Student: This minibinder covers a patch of strands, loops and a little helix on an inclusion body protein from Oscillatoria sp. SIO1A7.

Target: MATQPIAPRTINVLTVIDAETLVKNYQNHNPKTTADKPAFVSEHPQTIHMIASTGDSIHGSDSSELRVAAYVDDIIRWRAVSISIDTSYTVELYKFTKIDDKPTVITKPREIPSSTGRYWQAVVIAGSGTETYDLSFKILDRSGTELVYLTWDPYITAIKLKNKENKKSPA

Starting binder: RRLTREEALASAVRLLRAGGPPLRRAIYAFVRDTDDDLDEIFVQVGRVRVPLREVLEAYAAARRR

Computed backbone of the complex, before any changes:
């Protein structure tokens, strides 16, 4: 569709985390992980799978990053789940850390509690630009005890924007 | 390059198998909430992306065997 005259879209990002493997690897991390000092997940690419829509574009200029095409007023929604959902561990995103010094493109991501699980949400407010975030999560056992605090560089640039008012008639 | 496309696909299929019905329900809810075609939804593992449709088809094929 060459135009976007109707309504802002919600762009969902679902991250599936192998919580069991991560607890095994990090529960004895020294120093012990804390919410303020999470450990970076080592390069075990099979412990984190991200599911997202890229909209109209699969490739950006950088093939090493998943880019999401978004327009002003679009909503970006992040969720994380463990592959061991009902048996061993749950995961919760708890912090987004902007790691670049580029101008703001989205509102500060904020947590939205819900009966089906927590998610994080931001609104796109700039017609161009990118921002890059590290995402931090915690892993809880079945009793709700917080076991480890981890962060990763998701290899995605969360925002790549085009101003829809500026793009009225694509070729 | 750490993962080949084939390794990423296998990893995603293994994810679906290991996560069972609860994970599959979460993914189907994700797809329902997303207005995009399955060919425009991707699973990213490290720096490799595989279309979600391809993952689901590979998973279905593996179950039939």
């Amino acid at each position: 569709m060459a135009t976007q005259p109707i309504a802002p879209r919600t762009i969902n990002v679902l991250t599936v985390i192998d919580a069991e493997t991560l607890v095994k690897n990090y529960q004895n991390h020294n120093p012990k992980t804390t919410a303020d000092k999470p450990a970076f997940v080592s390069e075990h690419p099979q412990t984190i799978h991200m599911i997202a829509s890229t909209g109209d574009s699969i490739h950006g200029s950088d093939s090493s990053e998943l880019r999401v095409a978004a327009y002003v007023d679009d909503i970006i929604r992040w969720r994380a789940v463990s592959i061991s959902i009902d048996t061993s561990y749950t995961v919760e995103l708890y912090k987004f850390t902007k790691i670049d010094d580029k101008p703001t493109v989205i509102t500060k991501p904020r947590e939205i509690p819900s009966s089906t699980g927590r998610y994080w949400q931001a609104v796109v407010i700039a017609g161009s630009g990118t921002e890059t975030y590290d995402l931090s999560f915690k892993i809880l056992d079945r009793s709700g005890t917080e076991l480890v605090y981890l962060t990763w560089d998701p290899y995605i640039t969360a925002i790549k924007l085009k101003n829809k008012e500026n793009k009225k008639s694509p070729a | 390059r750490r993962l080949t496309r084939e390794e990423a696909l296998a990893s995603a299929v293994r994810l679906l198998r290991a996560g069972g019905p609860p994970l599959r329900r979460a993914i189907y809810a994700f797809v329902r909430d997303t207005d995009d075609d399955l060919d425009e939804i991707f699973v990213q593992v490290g720096r490799v992306r595989v279309p979600l449709r391809e993952v689901l088809e590979a998973y279905a094929a593996a179950r039939r065997r």

How do they meet?

Tutor: The binder's first two helices cover target residues including V16, I51 and I83, while its first strand pairs with the target backbone at M50 and A52. Every structure and outcome here is computed, not measured. Each trial is compared with the reference, the best design so far.

Student: I41, in the binder's first strand, only grazes target I51, A52 and S53. Does I41F reduce predicted affinity?

Tutor: No, it raises it, and this design becomes the reference. The ring rests against A52 and S53, probably covering surface that isoleucine hardly reaches.

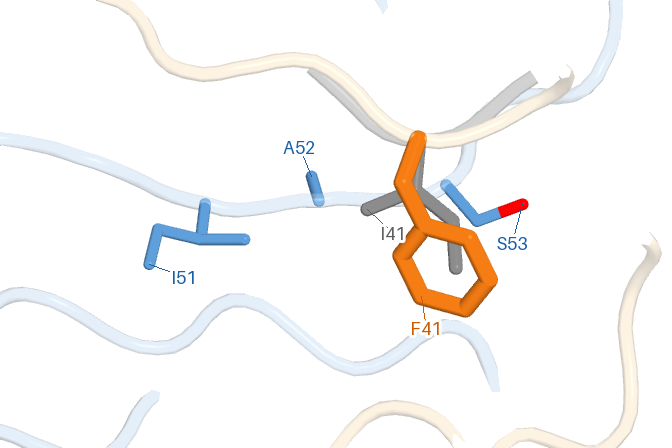
I41F beside target I51, A52 and S53, with the old side chain gray, the new one orange and target residues blue. The close-ups each come from a single predicted structure, whose polar contacts are dashed; the description keeps to bonds found in a majority of the models.

Student: Binder L23, in the second helix, touches target V16 and I83. Does L23W do anything to modelled binding?

Tutor: Yes, it weakens it greatly. Tryptophan meets target V81, S82 and I83 but loses V16, suggesting it is too bulky for leucine's place.

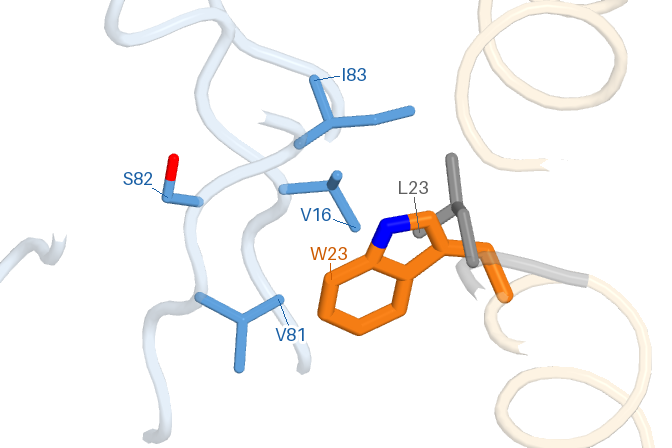
L23W with target V16, V81, S82 and I83.

Student: Binder V43, in the first strand, lies against target H49 and I51. V43L: good idea or bad?

Tutor: Neither, really. Predicted binding holds steady. Leucine keeps both partners, so the extra carbon seems tolerated, although binder L3 and S11 each lose a contact.

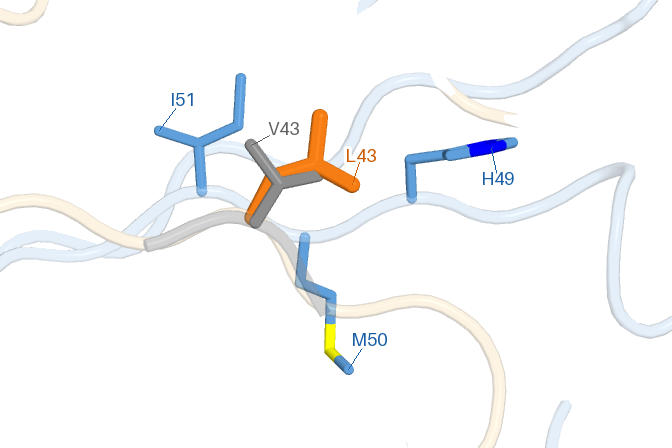
V43L with target H49, M50 and I51.

Student: R2, in the binder's opening loop, has no lasting target contact. Would R2Y bind any differently from the reference?

Tutor: No, essentially no differently in the prediction. Tyrosine finds no steady partner either.

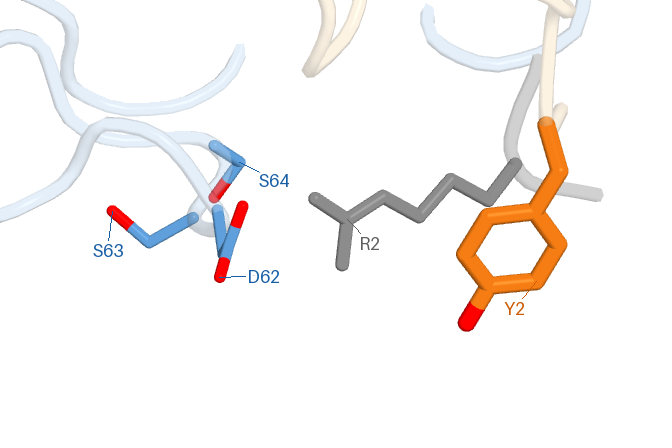
R2Y with target D62, S63 and S64.

Student: Binder P22, in the second helix, touches target I85. Does P22M bring stronger binding?

Tutor: No, computed binding matches the reference. Methionine also touches I85, apparently adding little with its extra length.

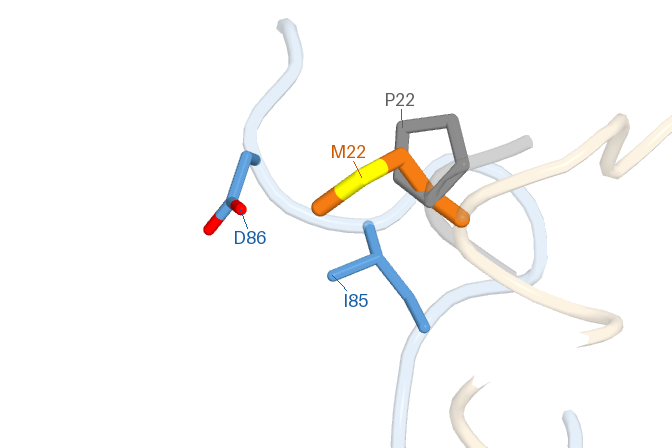
P22M with target I85 and D86.

Student: Binder loop residue E40 sits against target G55. Does E40Q reduce affinity?

Tutor: No, predicted affinity stays as it is. Glutamine hydrogen-bonds to target T54 and the D56 backbone, and its own backbone pairs with T54. Such bonds may merely replace bonds to water.

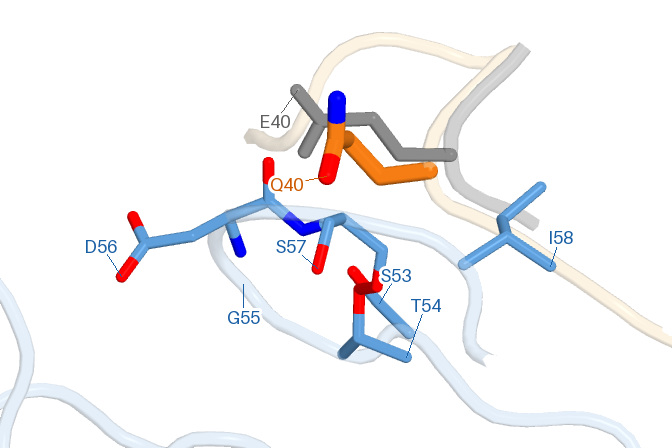
E40Q with target T54, G55 and D56.

Student: Binder D36, in the same loop, touches and hydrogen-bonds to target S53. Does D36K do anything at all?

Tutor: Yes, it strengthens predicted binding, so the reference now carries I41F/D36K. Lysine forms a salt bridge with target D56, and a positive charge plausibly suits that acidic neighbor better. Other contacts shift too, with binder T34 now reaching target N12.

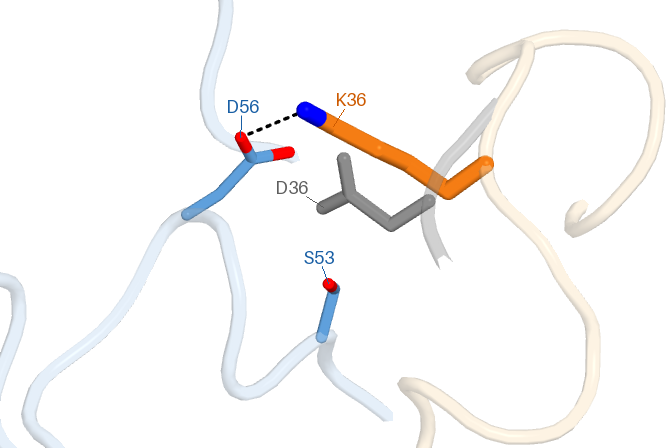
D36K with target S53 and D56.

Student: Binder A26, in the second helix, just brushes target I85. Is A26E a good idea or a bad one?

Tutor: Neither, as modelled binding holds steady. Glutamate forms a salt bridge with target R79 and touches V81 and I85. The cost of placing a charge beside nonpolar residues may cancel the gain.

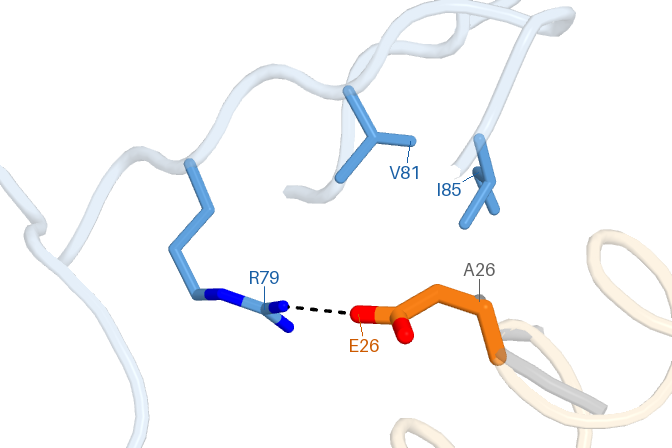
A26E with target R79, V81 and I85.

Student: Back in the first strand, binder F41 rests on target A52 and S53. Would F41T bind any differently?

Tutor: Yes, more weakly, by prediction. Threonine only skims target I51, A52 and S53, as isoleucine does. Both are smaller than phenylalanine, which supports the idea that the ring's reach matters.

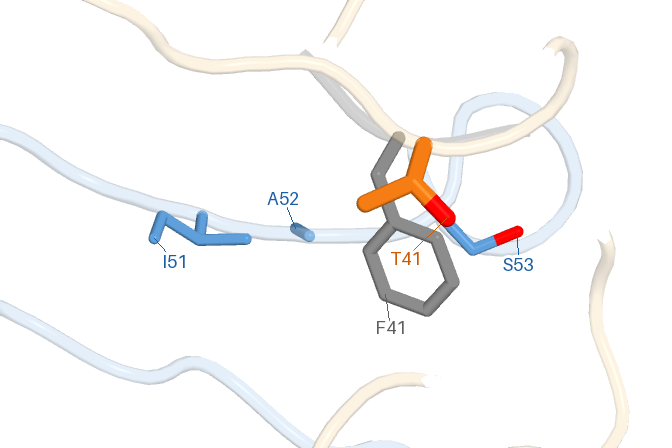
F41T with target I51, A52 and S53.

Student: Binder R49, in the second strand, hydrogen-bonds to the backbone of target I58. Does R49N bring stronger binding?

Tutor: No, predicted binding weakens. Asparagine bonds instead to the target backbone at S63 and E65, and binder R47 gains a salt bridge with target D153. However, binder K36 loses its bridge to D56, and binder P22 and E40 lose contacts too, which may outweigh the gains.

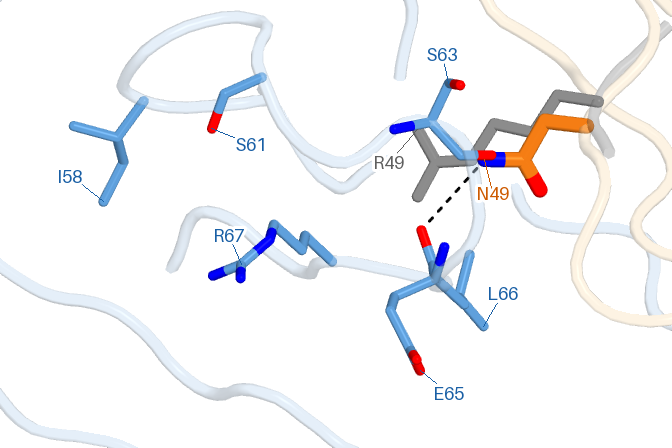
R49N with target I58, S63 and E65.

Student: Binder S11, in the first helix, touches target Q46 and hydrogen-bonds to H49. Does S11H reduce expected affinity?

Tutor: Yes, it reduces it. Histidine hardly engages either residue, and binder V45 also loses Q46. The ring is probably too large for this spot.

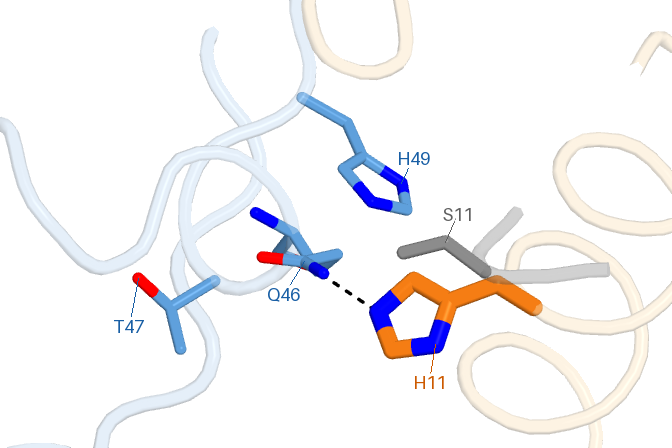
S11H with target Q46, T47 and H49.

Student: Binder L15, in the same helix, nestles against target V16, H49 and I83. Does L15M do anything to binding?

Tutor: Not really, it is neutral in the prediction. Methionine keeps those partners, as might be expected of a similarly sized nonpolar side chain.

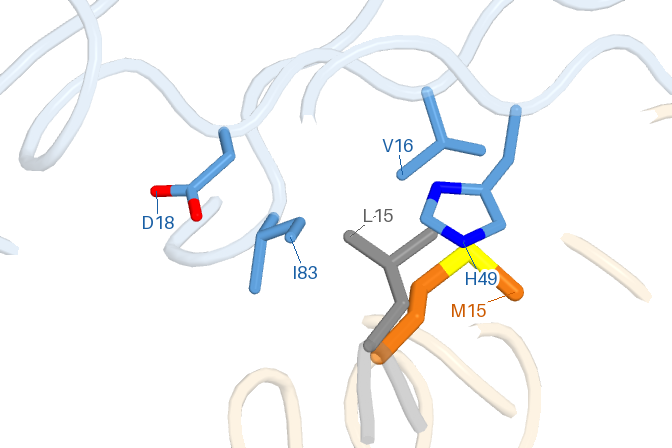
L15M with target V16, H49 and I83.

Student: Further along that helix, binder A18 scarcely reaches target I83. A18E: good or bad for binding?

Tutor: Neither, since computed binding is about level. Glutamate lands near the like charge of target D18, but perhaps stays exposed enough for water to soften the repulsion.

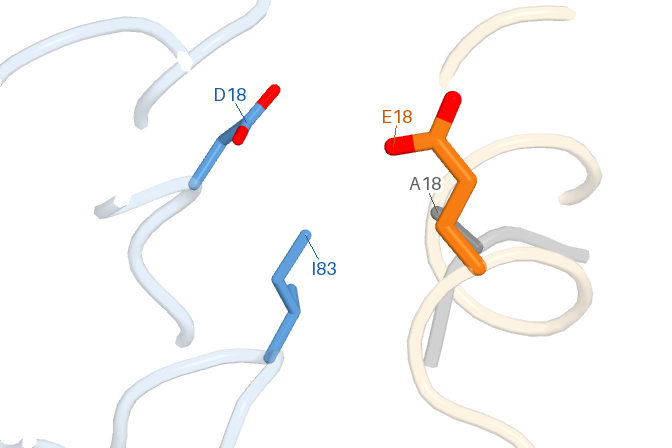
A18E with target D18 and I83.

Student: Binder A62, in the third helix, has no steady partner on the target. Would A62E bind any differently?

Tutor: No, it is predicted to bind much the same, presumably because glutamate also stays clear of the target.

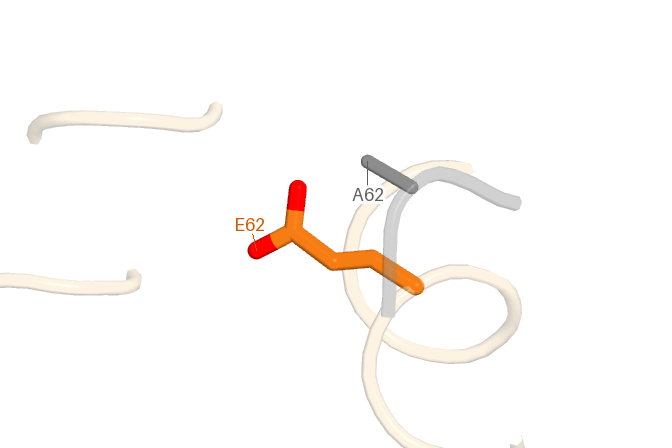
A62E, with no target residue close enough to draw.

Student: Binder loop residue D37 also lacks a stable target contact. Does D37P bring stronger binding?

Tutor: No, modelled binding matches the reference. Proline makes no stable contact either, and the loop seems to accept its stiffness. Binder E40 gains a hydrogen bond to target S53 without evident benefit.

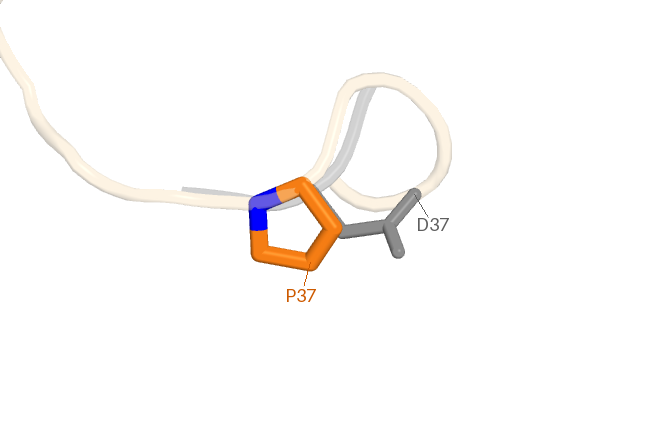
D37P, with no target residue close enough to draw.

Student: Binder F30, in the second helix, lies against target N12, V13, L14 and I51. Does F30A reduce affinity?

Tutor: Yes, predicted affinity falls sharply. Alanine keeps none of those contacts, and binder P22 and L23 lose hold of target I85. The ring likely anchors the whole helix.

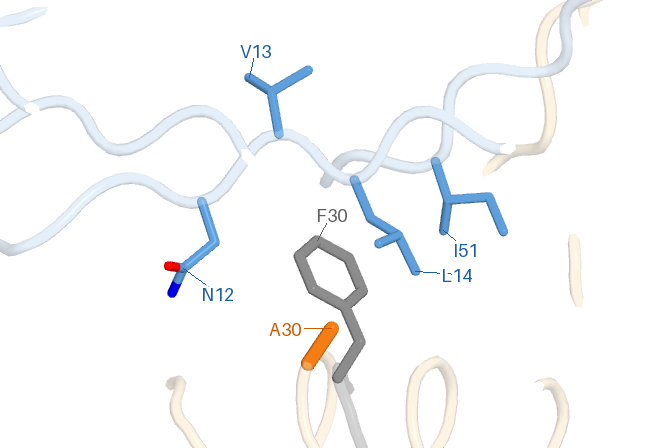
F30A with target N12, V13, L14 and I51.

Student: Which design is best overall?

Tutor: I41F/D36K, which is predicted to bind far better than the start and has a confidently modelled interface.

Final binder: RRLTREEALASAVRLLRAGGPPLRRAIYAFVRDTDKDLDEFFVQVGRVRVPLREVLEAYAAARRR

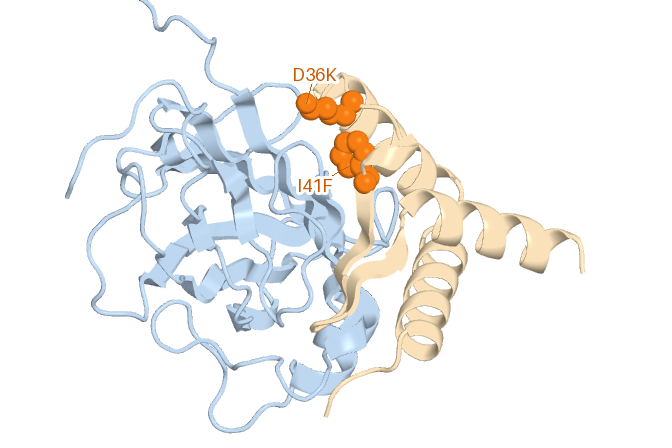
The final complex, with the target pale blue, the binder pale orange and the I41F/D36K side chains as orange spheres.

Student: What does this target want from a binder?

Tutor: The predictions favor fitted nonpolar side chains around a paired strand. On the binder, that means a large ring at 30 against target L14 and I51, another at 41 over A52 and S53, and a leucine-sized residue at 23 against V16 and I83. Binder 15 accepts leucine or methionine, and 43 valine or leucine. Binder F42 and Q44 supply backbone pairing, though their side chains are untested.

At the binder's polar positions, the predictions favor a small serine at 11 beside target H49, lysine at 36 facing D56, and arginine at 49 reaching the I58 backbone. They argue against shrinking 30 or 41, adding bulk at 11 or 23, or shortening 49 to asparagine. Extra polar contacts from binder 26 or 40 bring no clear predicted gain.